# Ranking minibinder variants against a phosphopantetheine binding protein

Target, a phosphopantetheine binding protein from Pseudonocardiaceae (possibly a single domain of it): MNLYVAMPDAEVIPGDGAAMADMVAEAWRDVLRCPGPSQEDNFFELGGHSLAGARVMSRLQPNVEAELTMRMLFDNPVFGEFVAAVTRLARRPA

Starting minibinder, 86 residues: SDDEDIAIYKFIIRAVEKFLDRVNDYLEDYGLEGDAELHRLARKLRRRQRRVKREAEESTEGGREKVEELAEDLDEFIRAWRRAAQ

Co-folded model of the target and the binder:
Amino acid sequence: MNLYVAMPDAEVIPGDGAAMADMVAEAWRDVLRCPGPSQEDNFFELGGHSLAGARVMSRLQPNVEAELTMRMLFDNPVFGEFVAAVTRLARRPA
Amino acid sequence: SDDEDIAIYKFIIRAVEKFLDRVNDYLEDYGLEGDAELHRLARKLRRRQRRVKREAEESTEGGREKVEELAEDLDEFIRAWRRAAQ
């Protein structure tokens, strides 16, 4: 039997901007069923709406200690802006 | 998954509540505190949110349809807000 090694993945990284961008992009792709997103894509122009936004936040919340809010998406609807907002929140000093 | 759907329903019910608790401050931030249509839509949204929250607390048969109606009311408010803020 060819078992996979039971090594845990290195779980990282609230606050790492590159890893955060990858996680947000994956959430947008899964929820909106879109390729990309690119830095300039707007959540609502890609077909996003409030329930889709809630799905994105629910997927991201386990990776961010601070509470994610729907207002973050309403104020920062462009992917690059949203990633920056989430990243800033994740970097909050203790 | 079913667990994800439940989490999303609880998230949106709570998110709308928190949003509405501060809605006058948020409108003031955009200079829209005097916009009668936005206040009308906020009252409509508040009535829906209170009903959906109450029904969710009283029954494990969560109203998927009810939560979707709440999300539609929020989207109506957000669209009106975005137009007014331009």
């Amino acid at each position: 039997m060819n078992l996979y090694v039971a090594m845990p993945d290195a779980e990282v990284i609230p606050g790492d901007g590159a890893a955060m961008a990858d996680m947000v992009a994956e959430a947008w792709r899964d929820v909106l069923r879109c390729p990309g997103p690119s830095q300039e894509d707007n959540f609502f122009e890609l077909g996003g709406h409030s329930l889709a936004g809630a799905r994105v936040m629910s997927r991201l919340q386990p990776n961010v200690e601070a509470e994610l809010t729907m207002r973050m998406l309403f104020d920062n609807p462009v992917f690059g802006e949203f990633v920056a907002a989430v990243t800033r929140l994740a970097r909050r000093p203790a | 998954s079913d667990d994800e759907d439940i989490a999303i329903y609880k998230f949106i019910i709570r998110a709308v509540e928190k949003f509405l608790d501060r809605v006058n401050d948020y409108l003031e931030d955009y200079g829209l505190e005097g916009d009668a249509e936005l206040h009308r839509l906020a009252r409509k949204l508040r009535r829906r949110q209170r009903r959906v929250k109450r029904e969710a607390e009283e029954s494990t048969e969560g109203g998927r349809e009810k939560v979707e109606e709440l999300a539609e009311d929020l989207d109506e408010f957000i669209r009106a807000w975005r137009r007014a803020a331009q």

The site is mostly helical. Target residues L51, A54, M57, M70, F44 and F74 offer nonpolar surface, H49 and S50 form a polar spot, and R55, E67, R71 and D75 supply charges. The binder meets this site with helices 1 and 3.

All binding effects here are predictions from evaluating computer-modelled interfaces, so neither structures nor outcomes are measured. Each candidate applies one or two swaps to the incumbent, the best design so far, and is compared with it. Swaps always refer to binder residues.

## Candidate 1

If F11W and I78L are made together, is the predicted binding stronger or weaker?

Result: Neither; it is comparable, and the starting design remains the incumbent. On helix 1, W11 lies against target A54, M57 and M70, just as F11 does. On helix 3, L78 keeps the contact that I78 makes with target F74. Both swaps preserve nonpolar character and find no new partner, which may explain the tie.

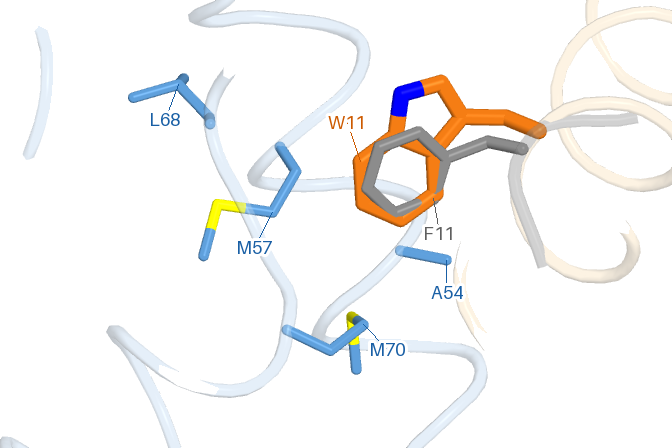
F11W beside target A54, M57 and M70, with the old side chain gray, the new one orange and target residues blue. The close-ups each come from a single predicted structure, whose polar contacts are dashed; only those that persist from model to model count as bonds in the text.

## Candidate 2

What would you expect from applying D5A and F11S?

Result: Expect much weaker binding, so the incumbent stays. On helix 1, D5 forms a salt bridge with target R55, while F11 covers target A54, M57 and M70. With the charge and the ring both gone, the binder cannot be placed reliably on the target. Losing the nonpolar cover is a plausible cause, but the two effects are not separated.

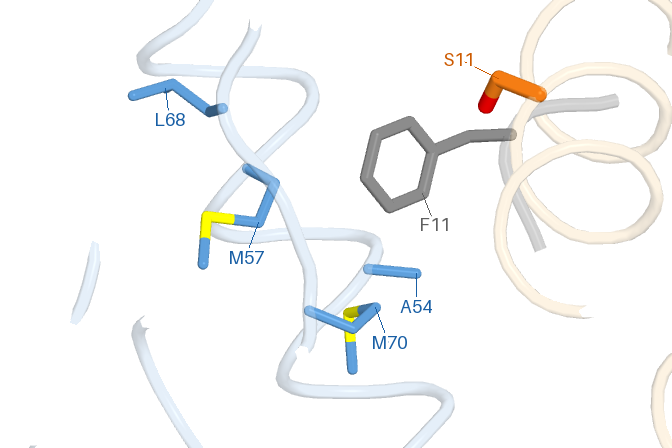
F11S near target A54, M57 and M70, with the variant laid onto the earlier design's pose.

## Candidate 3

Is D75Y a predicted upgrade over the incumbent?

Result: No, it is a large predicted downgrade and is dropped. Binder D75, on helix 3, rests against target H49 and S50 and hydrogen-bonds to both the backbone and side chain of S50. The tyrosine variant has no dependable bound position. A bulky ring probably cannot reproduce the hydrogen bonding of a compact carboxylate.

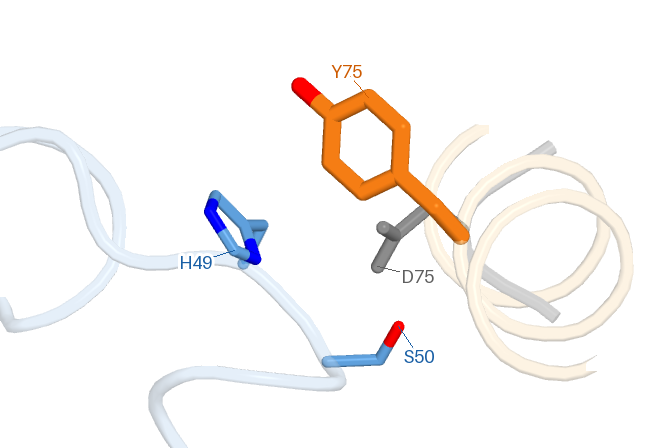
D75Y beside target H49 and S50.

## Candidate 4

Would ordering Y30E be expected to give you a better binder?

Result: No, an equivalent one by prediction, so Y30 stays. This helix 1 tyrosine hydrogen-bonds to target D75, whereas E30 finds no lasting partner. The salt bridge from binder D29 to target R71 also disappears. That both can go at no clear cost suggests these polar contacts contribute little in this design.

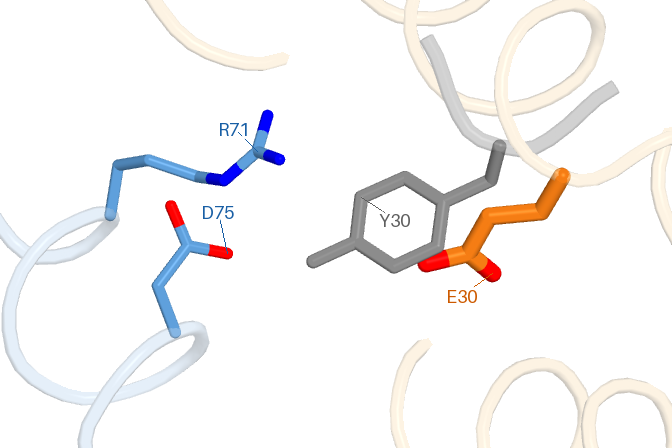
Y30E with target R71 and D75.

## Candidate 5

With A71R and R82Q in place, would you call the modelled binder stronger or weaker?

Result: Far weaker in the model, and neither swap is kept. Both positions lie on helix 3, where A71 only grazes target S50 and L51, and R82 skims target N42, F44, F74 and P77. The variant settles into no convincing arrangement. A long arginine may not fit where alanine sits so near the target, although R82Q could share the blame.

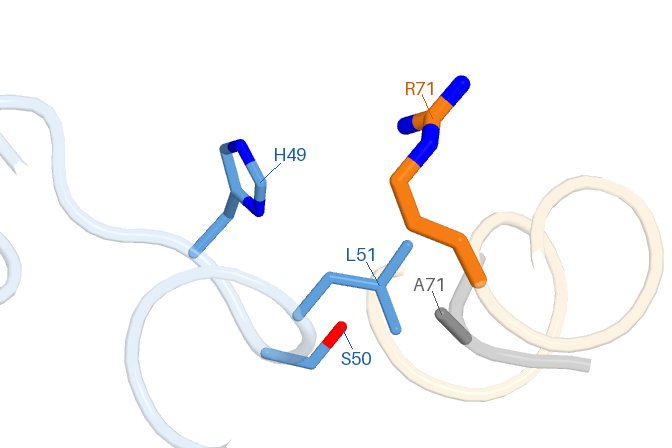
A71R beside target H49, S50 and L51.

## Candidate 6

What should happen to binding if Y26E and D75H are applied?

Result: Expect it to be far weaker; the incumbent stands. Y26, on helix 1, normally leans on target R71, and binder D75 holds target S50 through hydrogen bonds. After the swaps, the placement of the binder is uncertain. This agrees with candidate 3 in suggesting a need for aspartate at binder position 75, but the share owed to Y26E is unknown.

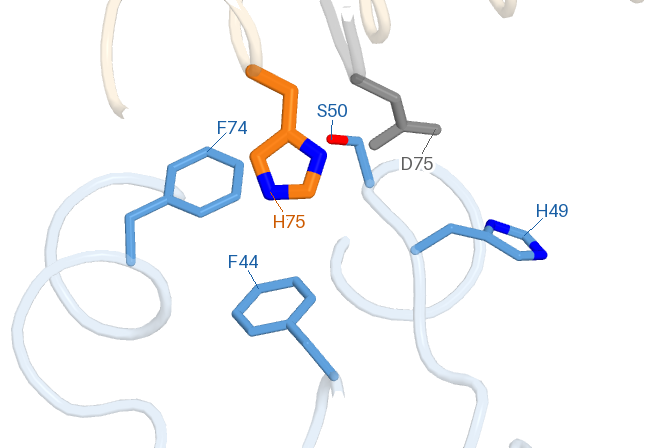
D75H among target F44, H49, S50 and F74.

## Candidate 7

Does I78H count as an upgrade in predicted binding?

Result: Yes, it is a predicted upgrade and becomes the incumbent. I78 contacts only target F74, while H78 reaches from helix 3 to both F74 and F44. A flat imidazole ring may suit these aromatic neighbors better than a branched aliphatic side chain does. As the only swap, I78H earns the credit.

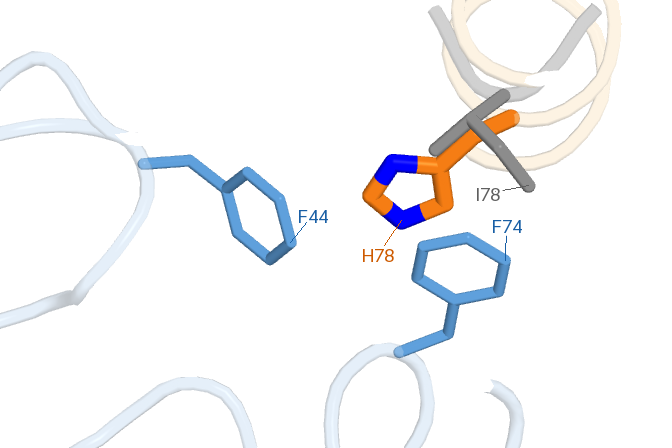
I78H beside target F44 and F74.

## Candidate 8

If you order D5Y with Y26D, should you expect a better binder than you have now?

Result: No, a worse one is predicted, and both swaps are set aside. Y5 gives up the salt bridge to target R55 without gaining a stable contact. In this incumbent, Y26 touches target R71 and D75 and hydrogen-bonds to the latter. D26 forms a salt bridge with R71 but loses target D75, and binder D29 loses its own bridge to R71. The new ion pair thus seems merely to replace an old one while other contacts vanish.

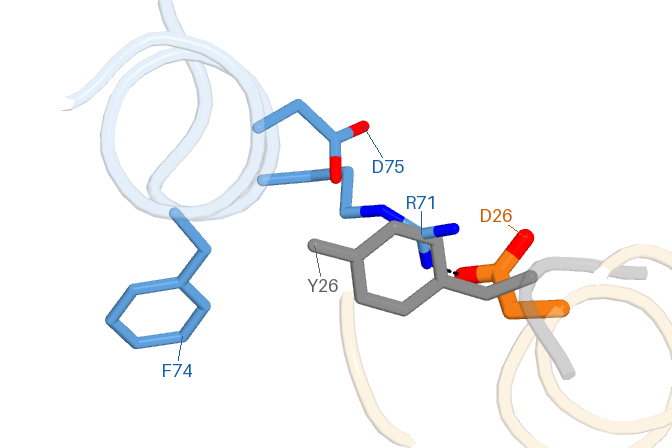
Y26D with target R71, F74 and D75.

## Candidate 9

If L74D is made, is the computed binding stronger or weaker?

Result: It is computed to be much weaker, so L74 stays. This helix 3 leucine sits against target S50 and F74, and the aspartate variant yields no trustworthy complex. The likely reason is that a charge next to a phenylalanine ring must shed water while offering little nonpolar contact in return.

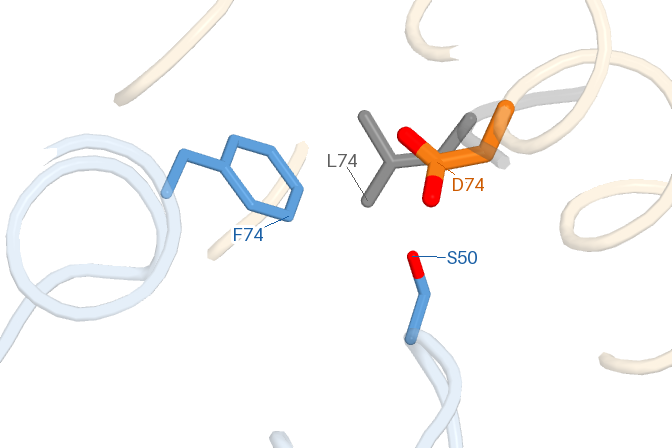
L74D near target S50 and F74, with the variant superimposed on the earlier design's pose.

## Candidate 10

What would you expect of a binder carrying I8L and H78L?

Result: Expect much weaker binding; the incumbent is unchanged. I8, on helix 1, lies along target R55, and H78 meets target F44 and F74. With leucine at both positions, no reliable binding arrangement emerges. Removing the histidine that helps in candidate 7 probably matters, but the altered branching at position 8 may hurt too.

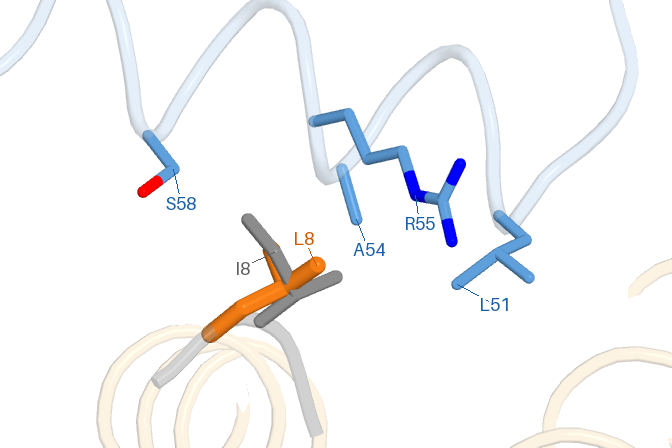
I8L among target L51, A54, R55 and S58.

## Candidate 11

Is I12Q an upgrade over the incumbent in the model?

Result: No, it is a large modelled downgrade and is not kept. I12, on helix 1, presses against target A54, and with glutamine there the binder's position becomes unresolved. The methyl group of an alanine offers an amide no hydrogen bond, so this spot appears to favor a nonpolar side chain.

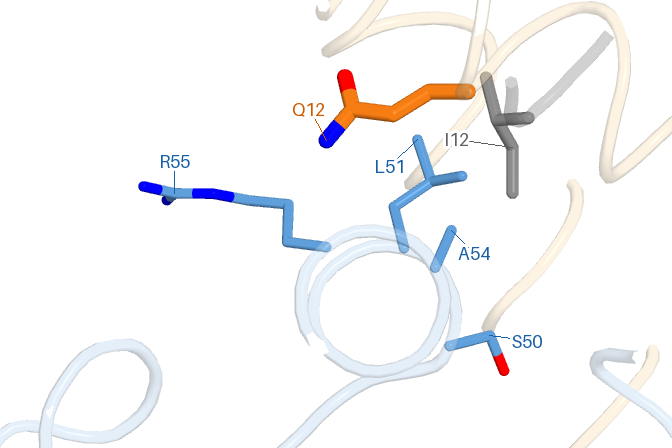
I12Q near target S50, L51, A54 and R55.

## Candidate 12

Would ordering I12A with E68D get you a better predicted binder?

Result: No, the prediction is worse, and the incumbent holds. A12 only brushes target L51 and A54, where I12 makes firm contact with A54. On helix 3, position 68 has only a glancing contact with target L51, whether it is glutamate or aspartate. Lost bulk at position 12 is therefore the likelier cause, though it is not isolated.

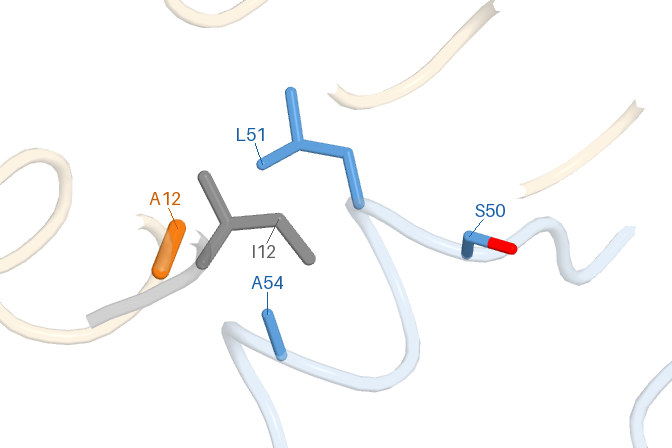
I12A beside target S50, L51 and A54.

## Candidate 13

If D5E and I12F are made, would you predict a stronger or weaker binder?

Result: Stronger by prediction, and both swaps enter the new incumbent. E5 keeps the salt bridge to target R55. F12 spreads across target S50, L51 and A54, where I12 reaches only A54, and binder V67 now contacts L51 as well. The broader nonpolar coverage points to I12F, although this pair alone cannot establish that.

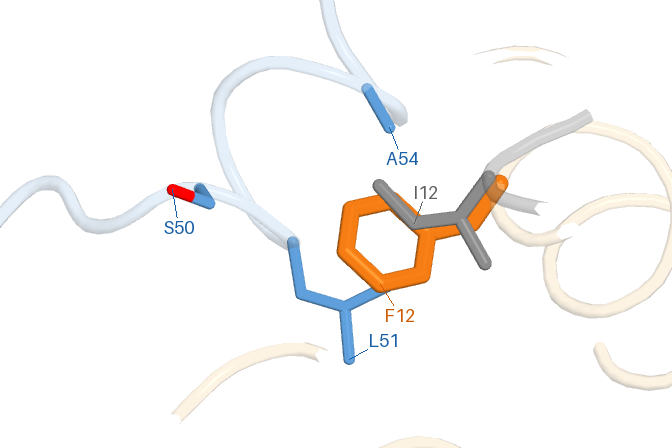
I12F beside target S50, L51 and A54.

## Candidate 14

What would you expect if D75T is applied to the binder?

Result: Expect far weaker binding, so the aspartate is retained. T75 scarcely reaches target S50, and the hydrogen bonds to that residue's backbone and side chain are gone. Binder Y26 also loses its hydrogen bond to target D75. Since small, polar threonine fares badly just as tyrosine does, the requirement seems to be the carboxylate and its geometry, beyond size alone.

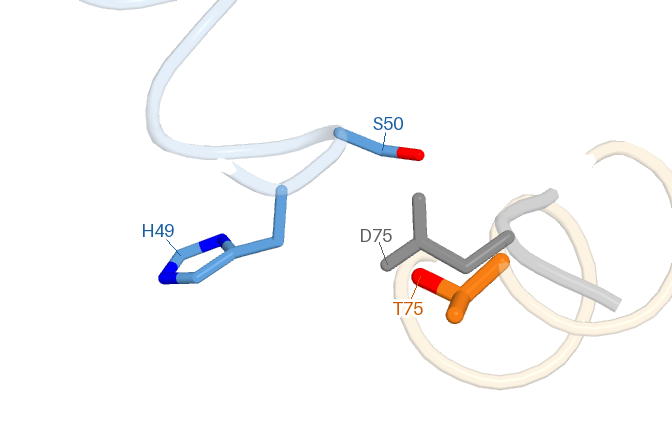
D75T with target H49 and S50.

## Candidate 15

Are K18A and Y26R together a predicted upgrade?

Result: No, they are a large predicted downgrade, and neither is carried forward. On helix 1, A18 loses the salt bridge that K18 makes with target E67. R26 pairs with target D75 but brings a positive charge close to target R71. The links from binder D29 to target R71 and from binder Y30 to target D75 disappear. Elsewhere, binder I8 gains contact with target S58, while binder R64 approaches the like-charged target R55. Repulsion and lost polar contacts plausibly outweigh the gains, with either swap potentially contributing.

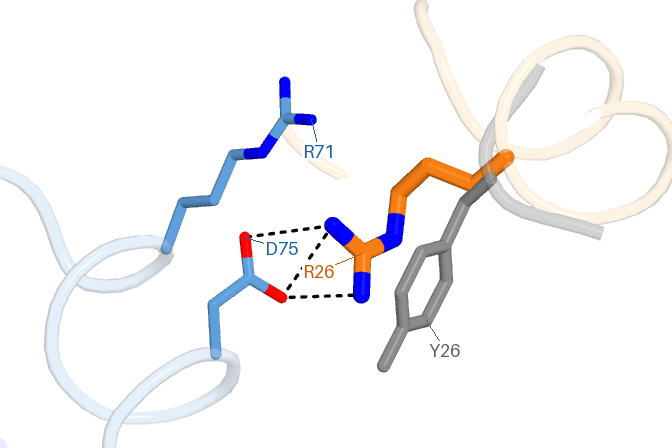
Y26R near target R71 and D75, with the old binder laid onto the new pose.

## Candidate 16

Should ordering H78L give you a better binder than the incumbent?

Result: No, a far worse one is predicted, and H78 stays. Leucine keeps target F74 but misses F44. Binder F19 and L74 also lose contact with target F74, and Y26 loses its hydrogen bond to target D75. Histidine may therefore help seat both helices. The leucine tolerated in candidate 1 replaces isoleucine, which has no F44 contact to lose.

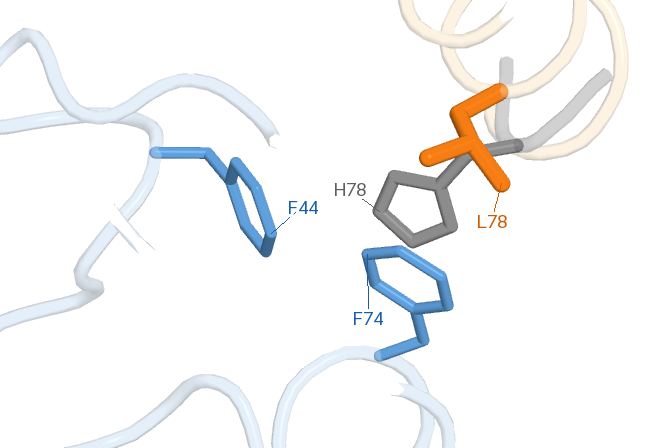
H78L beside target F44 and F74.

## Candidate 17

If E5D is made, is the modelled binding stronger or weaker?

Result: Neither; it is comparable, and the incumbent keeps E5. Both acids form the salt bridge with target R55, so side-chain length seems unimportant here. Because this swap undoes half of candidate 13 at no clear cost, it indicates that I12F supplies that candidate's gain.

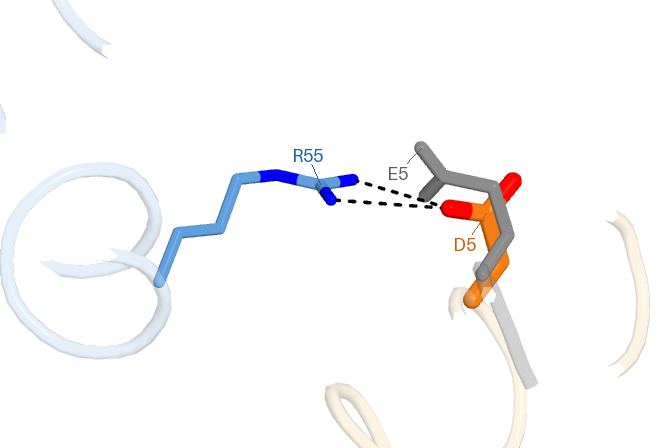
E5D beside target R55.

## Candidate 18

What would you expect from applying A15L?

Result: Expect stronger binding, probably, and this candidate becomes the incumbent. A15, on helix 1, hardly reaches target M70. L15 fits against target A54, T69 and M70, and binder F12 gains contact with M70 too. The larger nonpolar side chain appears to fill space that alanine leaves open.

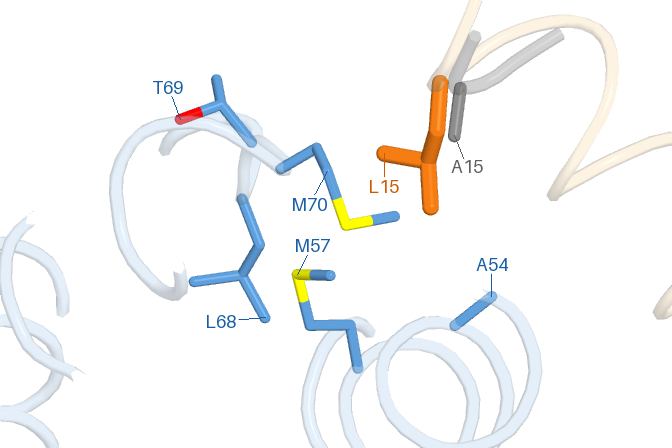
A15L among target A54, M57, T69 and M70.

## The final design and what the target wants

The best design is candidate 18, which carries D5E, I12F, A15L and I78H. It is predicted to bind far better than the start, and its interface is modelled with confidence.

Final sequence: SDDEEIAIYKFFIRLVEKFLDRVNDYLEDYGLEGDAELHRLARKLRRRQRRVKREAEESTEGGREKVEELAEDLDEFHRAWRRAAQ

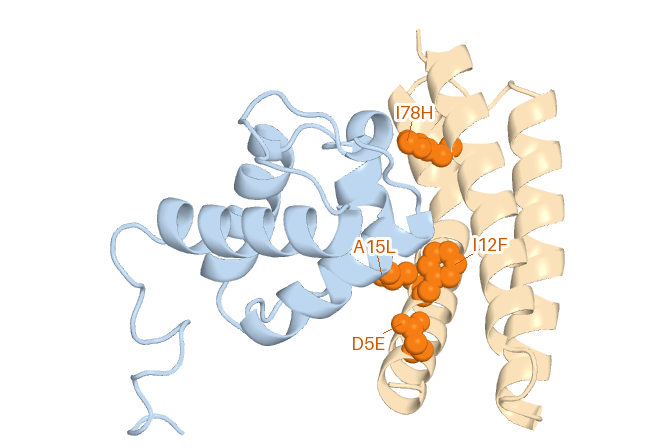
The whole final complex, with the target pale blue, the binder pale orange and side chains that differ from the start as orange spheres.

On helix 1, the predictions favor substantial nonpolar side chains facing target L51, A54, M57 and M70. Phenylalanine at 12 and leucine at 15 have the clearest support, and position 11 appears to accept either phenylalanine or tryptophan. On helix 3, they favor aspartate at 75 to hydrogen-bond with target S50, leucine at 74 against target F74, and histidine at 78 to span target F44 and F74.

Some polar positions look more forgiving: binder position 5 takes either acid opposite target R55, and Y30 can become glutamate with little predicted change. Keeping binder I8, K18, Y26, A71 and R82 is the cautious choice, although the evidence for each comes only from paired swaps.

The predictions argue against putting polar or charged groups at binder positions 12 and 74, replacing binder D75, or trading H78 for an aliphatic residue. Less directly, they also warn against shrinking positions 11 and 12 and against placing a positive charge beside target R71.